# Varying a helical minibinder against Arabidopsis DHAR4

A lone tryptophan stood out in the binding site, offering both a broad aromatic face and a hydrogen-bond donor. It belonged to the target, the GST C-terminal domain of the probable glutathione S-transferase DHAR4 from Arabidopsis thaliana.

Target sequence: YPEPSLVTFPPEFASVGSKIIGAFVMFLTSKDHANDGSDMALLDELEALDHHLKTHVGPFVAGDKVTVVDLSLAPKLYHLETTLGHFMDWCVPESLTNVRDYMKVLFSLESFEKTKAAKEYLIASWAPKLDV

Starting 75-residue minibinder: MSRKDWLELRKMLHKEIDEMKEKAKKMKKGRAKDDYRDDLKIFEKTINGMLEELEEHVKEKEARDAATGKPPSHN

Structure prediction before any mutation:
Amino acid sequence: YPEPSLVTFPPEFASVGSKIIGAFVMFLTSKDHANDGSDMALLDELEALDHHLKTHVGPFVAGDKVTVVDLSLAPKLYHLETTLGHFMDWCVPESLTNVRDYMKVLFSLESFEKTKAAKEYLIASWAPKLDV
Amino acid sequence: MSRKDWLELRKMLHKEIDEMKEKAKKMKKGRAKDDYRDDLKIFEKTINGMLEELEEHVKEKEARDAATGKPPSHN
Repeated sequence: YPEPSLVTFPPEFASVGSKIIGAFVMFLTSKDHANDGSDMALLDELEALDHHLKTHVGPFVAGDKVTVVDLSLAPKLYHLETTLGHFMDWCVPESLTNVRDYMKVLFSLESFEKTKAAKEYLIASWAPKLDV
Repeated sequence: MSRKDWLELRKMLHKEIDEMKEKAKKMKKGRAKDDYRDDLKIFEKTINGMLEELEEHVKEKEARDAATGKPPSHN
């Protein structure tokens, strides 16, 4: 298989982390998240990503070079960290060290850093939908 | 990165955005569906912004290759 690049990588990696955004939104918008399992569903998806990052040469999903999979995950994980941190005082568990390190690398990518939504904008866009 | 790679990257990211929008349409009517759809708008804006920033690197490489007389790079 050719070396990973922005658009070339093992096809089985295309879905790494693909369920995170859905689980994140269900957890954030749940009215009874302590009893409906939405927190555990998100943790399951984050643990799967952590396991992938632990068992493969990194720092990116497909290796030492960024691919489209990473570019897609960057805003997803950023939205997750920002909104869950603000509205629920929640963070990625410290035991998921590979995910936490990965997020630091993703959020430092130049193209993402220059284009990410301001945290205040994300928080404001979600506030009317959650409580107000 | 080459312009060919950038065009493929754009295609792949836009395809994923379309697939996420289709999944959102299948969600039960309610607050979670509306919230996910609005988050997708912000996500899409960020993706398009990243594509624009990455295209600047494509343009810079094309200008450098033209200035040195080298053929376009293929990455």

All structures, and all judgments of whether binding rose, fell or held, were computed rather than measured.

At the start, the binder's first helix laid L9, M12 and L13 against target V68, while binder E16 formed a hydrogen bond with target S72 and a salt bridge with target K76. The second helix ran from target W126 and K129, past H79, to S111 and K114. Each design below mutated the incumbent, the best binder up to that point.

## Design 1: R31P and D39F

The thing to know about R31P with D39F is that the pair weakened the predicted interaction. Binder R31 had touched target K129 and L130 and hydrogen-bonded to the K129 backbone, whereas proline made no lasting contact. Binder D39 had hydrogen-bonded to target H79 and W126, and phenylalanine instead rested against I21 and H79. Lost polar contacts or proline's constraint on the backbone could have been responsible, but neither mutation was tested alone. The starting design remained the incumbent.

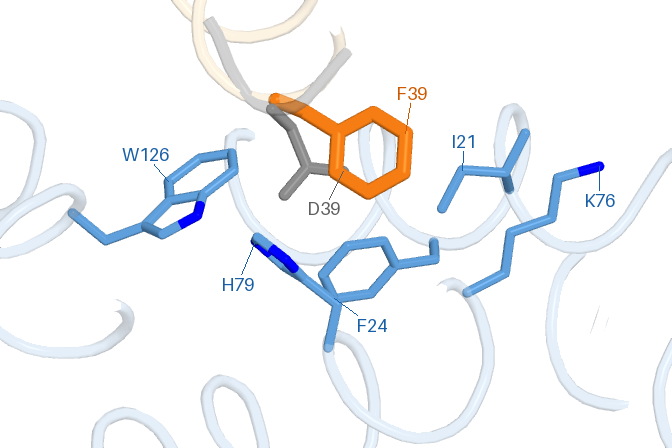
D39F beside target I21, H79 and W126, with the old side chain in gray, the new one in orange and target residues in blue. Only one of the repeated predictions is pictured each time, with dashes for its possible hydrogen bonds; the text counts only contacts that most of the models share.

## Design 2: I42Q

Predicted binding by the I42Q variant trailed far behind that of the incumbent. In the second helix, isoleucine had nestled among target H79, Y121 and L122. With glutamine, the binder could not be placed reliably. A polar amide probably suited these largely aromatic and aliphatic surroundings poorly, and I42 was retained.

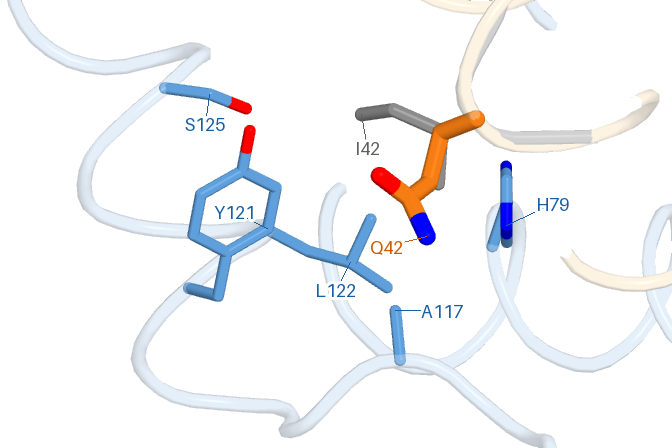
I42Q among target H79, Y121 and L122.

## Design 3: E8K, G49A and P71K

The variant with E8K, G49A and P71K was expected to bind much less avidly than the incumbent. Binder E8 had leaned on target V7, binder G49 had grazed target T115, and the binder's loop residue P71 had no stable partner. No trustworthy pose emerged for the variant, which was dropped. Those sparse contacts did not explain so large a loss.

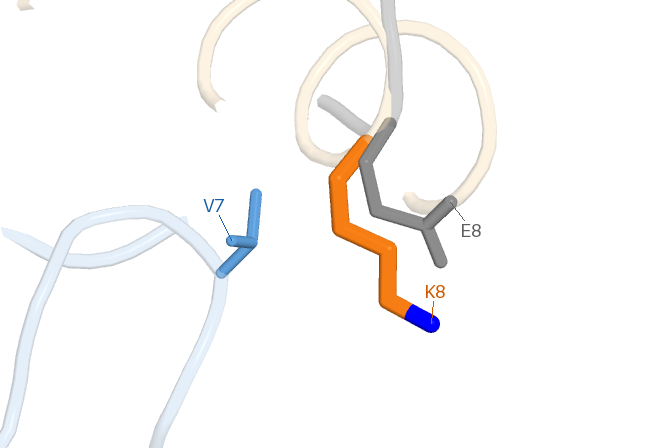
E8K near target V7, with the variant laid onto the earlier design's pose.

## Design 4: D39F and E53V

The binder with D39F and E53V was predicted to outbind the incumbent. F39 again gave up the aspartate's hydrogen bonds, this time lying against target I21, K76 and H79. Farther along the helix, V53 kept contact with target S111 and K114 but lost the salt bridge to K114. Binder M20 also parted from target K76, and binder I42 from target H79.

Added nonpolar contact may have outweighed these losses. Because D39F also appeared in design 1, the opposite outcomes pointed to its companions: R31P was harmful, E53V was helpful, or both. D39F and E53V were carried forward.

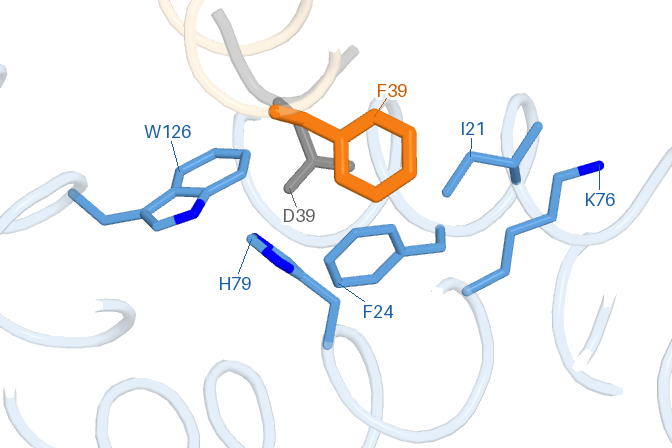
D39F with target I21, K76, H79 and W126.

## Design 5: D5A, L9F and L54E

Together, D5A, L9F and L54E weakened the modelled interaction. Binder A5 lost the contact with target V7. Binder F9 kept the leucine's partners, target V68 and L71, and added P4, L6 and T67. Binder E54 stayed against target S111 and gained hydrogen bonds to it and to target Y1. The added contacts did not account for the decline, although crowding by the ring or the cost of stripping water from glutamate might have. None of the mutations was kept.

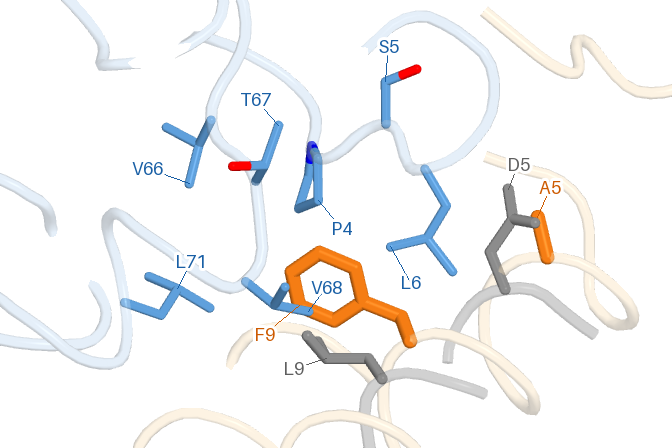
L9F and D5A near target P4, L6, V68 and L71.

## Design 6: M50T

Computed binding by the M50T variant fell short of the incumbent's. Methionine had extended from the second helix to target L71, S111 and F112. Threonine replaced that packing with hydrogen bonds to target T115 and the S111 backbone. These apparently could not compensate for a long, flexible side chain reaching a hydrophobic patch, so M50 stayed.

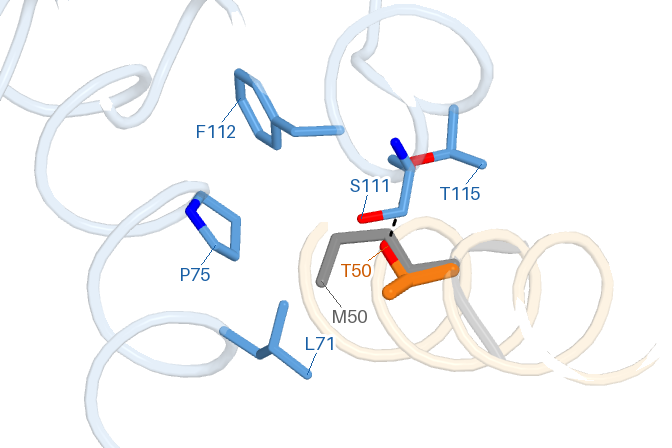
M50T beside target L71, S111, F112 and T115.

## Design 7: D35Y

The D35Y variant was predicted to bind more avidly than the incumbent. The aspartate, in the second helix, had touched target T29, W126 and K129. Tyrosine spread across target F24, V25, L28, T29 and W126 and hydrogen-bonded to H79. Binder R31 shifted from target L130 toward target T29 and K31, and binder I42 regained target H79. The benefit could have come from the ring's contacts, from removing a charge beside a nonpolar surface, or from both. This variant became the incumbent.

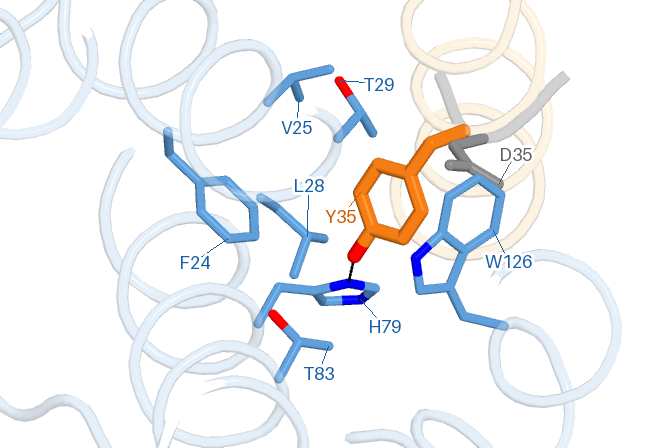
D35Y among target F24, V25, L28, H79 and W126.

## Design 8: L9A, Y35G and F43Y

The binder with L9A, Y35G and F43Y outbound the incumbent in the prediction. Binder A9 kept only target L6, losing V7, V68 and L71, while nearby binder L13 picked up target L71 and S72. G35 surrendered the tyrosine's contacts and merely brushed target W126 and K129. Y43 preserved the ring's packing against target P75 and K76 and added hydrogen bonds to the side chain and backbone of S72.

Adding a hydroxyl to an already seated ring was a plausible source of the gain, but no variant isolated it. All three mutations were carried forward, so the tyrosine at position 35 had proved dispensable in this combination.

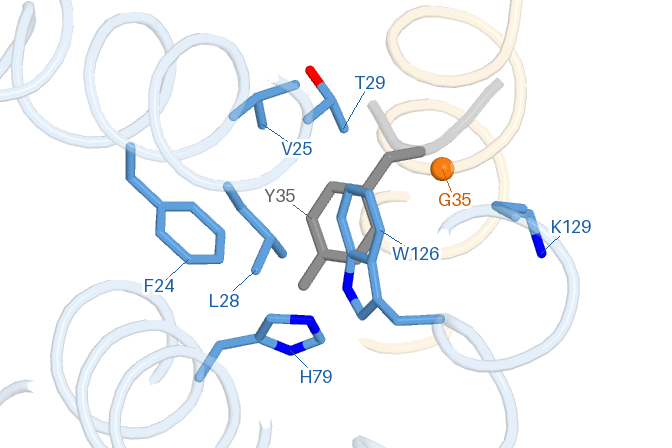
Y35G near target V25, T29, W126 and K129.

## Design 9: R31K

The main point about R31K is that it left the predicted interaction essentially alone. Arginine had touched target T29, K31 and K129 and hydrogen-bonded to the T29 backbone. Lysine kept target K129 and formed a salt bridge with D131. One polar contact seemed to substitute for another, and the incumbent stood.

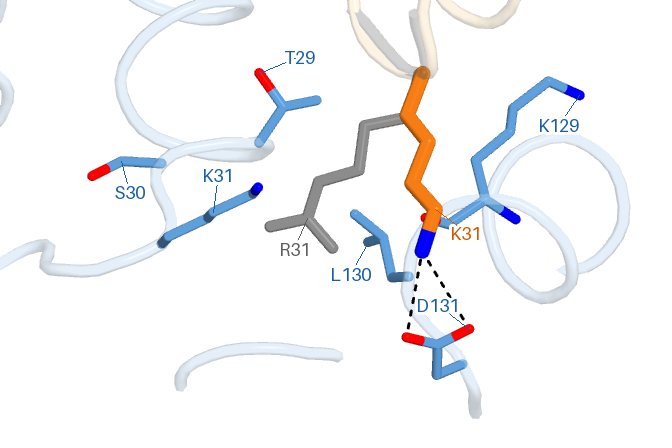
R31K beside target T29, K129 and D131.

## Design 10: E8M, A32V and G49S

Modelled binding by the variant with E8M, A32V and G49S resembled that of the incumbent. M8 still met target V7, V32 still met target T29, and S49 settled against target T115, which glycine had only skimmed. Elsewhere, binder R31, D38 and Y43 lost packing against target K31, K129 and S72, respectively. The new side chains reached no new partners and were not adopted.

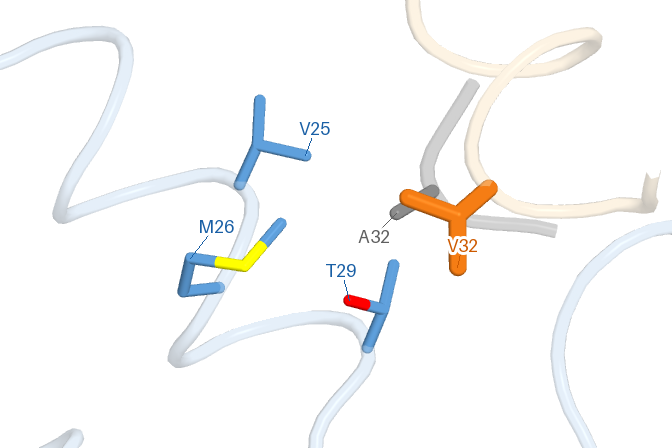
A32V near target V25, M26 and T29.

## Design 11: M12F and V53Y

The variant with M12F and V53Y was expected to bind about as well as the incumbent. Binder F12 exchanged target V7 for A14 while keeping F9 and V68. Y53 retained the valine's contacts with target E110, S111 and K114 and hydrogen-bonded to E110, but binder H57 lost its own bond to that glutamate. The exchanges may have cancelled out, and the incumbent was kept.

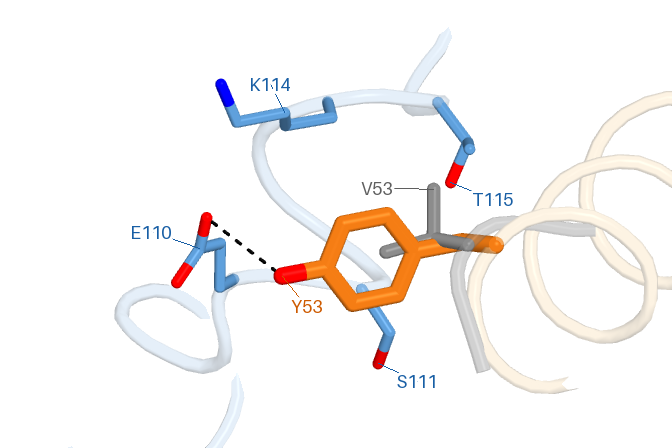
V53Y beside target E110, S111 and K114.

## Design 12: E16P, D34M and F39I

The binder with E16P, D34M and F39I was predicted to underperform the incumbent. Proline removed the hydrogen bond to target S72 and the salt bridge to K76, and binder M20 moved from target K76 to I21. M34 stayed against target K129, while I39 kept target I21 and H79 and added W126. E16P was the likeliest cause, since proline also disrupts helices, although it was not tested separately. The set was discarded.

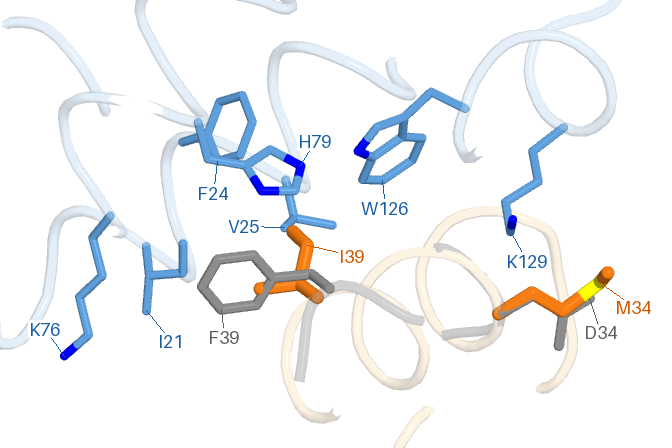
F39I and D34M with target I21, H79, W126 and K129.

## Design 13: R31M and H57R

R31M with H57R left the computed interaction much as it was. Methionine retained contact with target T29 but lost the backbone hydrogen bond and the arginine's other partners. Binder R57 replaced a hydrogen bond to target E110 with a salt bridge. Either these effects offset each other or both were small. The incumbent was unchanged.

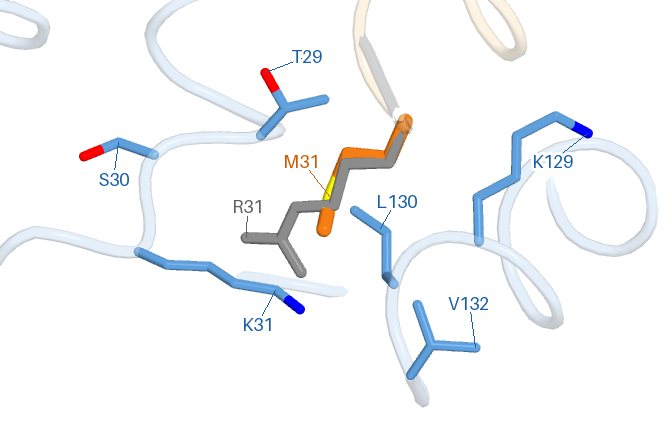
R31M near target T29, K31 and K129.

## Design 14: M12I, K28P and H57E

Predicted binding by the variant with M12I, K28P and H57E was close to the incumbent's. Binder I12 held target V7 and V68 but lost F9, and the binder's loop position 28 had no steady contact before or after. Binder E57 and V53 both lost target E110, while binder L54 gained target L71. The hydrogen bond to E110 therefore appeared nonessential. No mutation was carried forward.

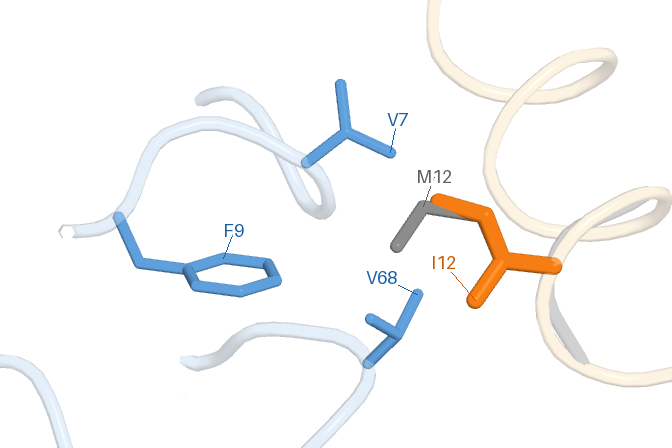
M12I among target V7, F9 and V68.

## Design 15: M12F, Y36I and L54A

The variant with M12F, Y36I and L54A was predicted to bind about as avidly as the incumbent. F12 again traded target V7 for A14, and I36 added target I21 to the existing V25 contact. A54 withdrew from target S111 and only grazed L6. Binder T46 gained target T115 as binder V53 lost target E110. These positions seemed to accept nonpolar side chains of different sizes, and the incumbent remained.

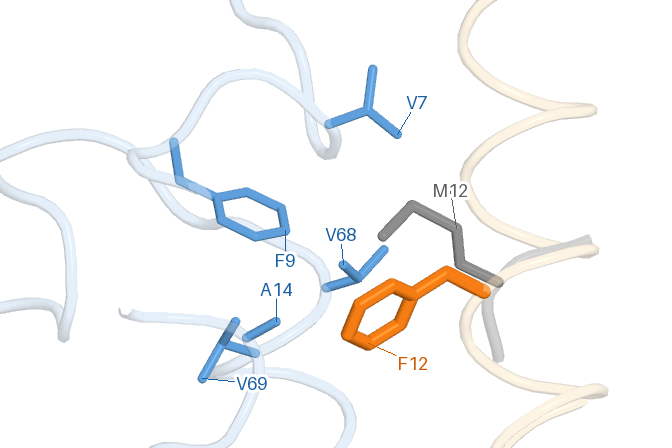
M12F beside target V7, F9, A14 and V68.

## Design 16: M1V

The binder with M1V matched the incumbent in predicted binding. The terminal methionine had rested on target L6, which the shorter valine scarcely reached. This loop contact probably contributed little, and M1 was retained.

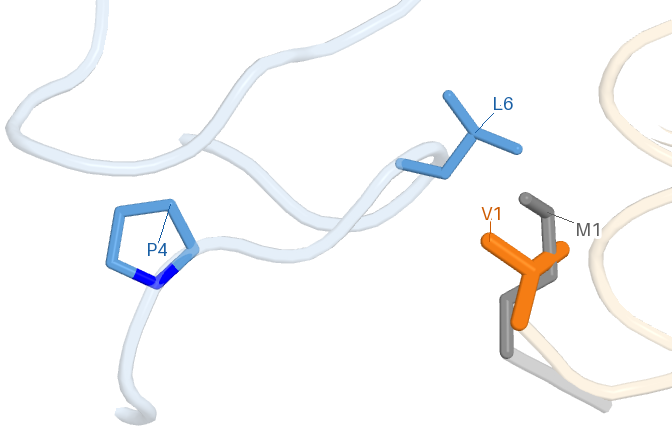
M1V near target P4 and L6.

## The resulting binder

Design 8 was the best overall, with a confidently modelled interface and predicted binding far better than that of the start. It differed from the start by L9A, D35G, D39F, F43Y and E53V.

Final sequence: MSRKDWLEARKMLHKEIDEMKEKAKKMKKGRAKDGYRDFLKIYEKTINGMLEVLEEHVKEKEARDAATGKPPSHN

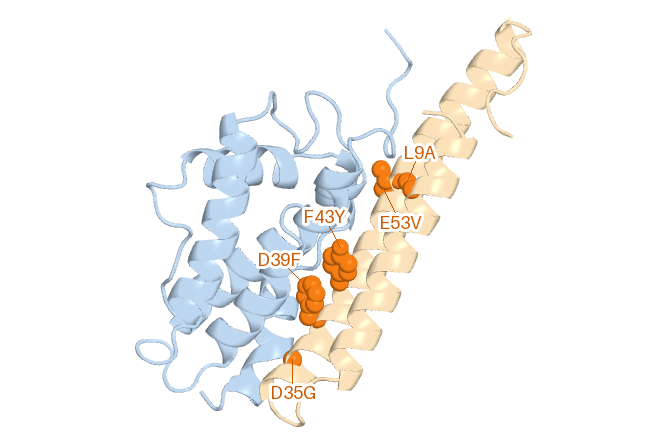
The whole final complex, with the target in pale blue, the binder in pale orange and side chains that differ from the start as orange spheres.

## What this target wants from a binder

The predictions most clearly favored hydrophobic side chains at binder positions 42 and 50: isoleucine against target L122, and methionine reaching target L71 and F112. On the weaker evidence of combined mutations, they favored binder E16 and Y43 to engage target S72 and K76, binder F39 against target I21 and H79, and binder V53 beside target S111 and K114. At binder position 35, tyrosine beat aspartate, although glycine served in the best combination, as did a small alanine at position 9.

Binder position 12 accepted several nonpolar residues against target V68, position 31 accepted arginine, lysine or methionine, and positions 1 and 57 tolerated change. The predictions argued against glutamine at 42 and threonine at 50 and, less certainly, against proline at helical positions 16 and 31. They also disfavored D5A, L9F and L54E as a set, and strongly disfavored E8K, G49A and P71K together.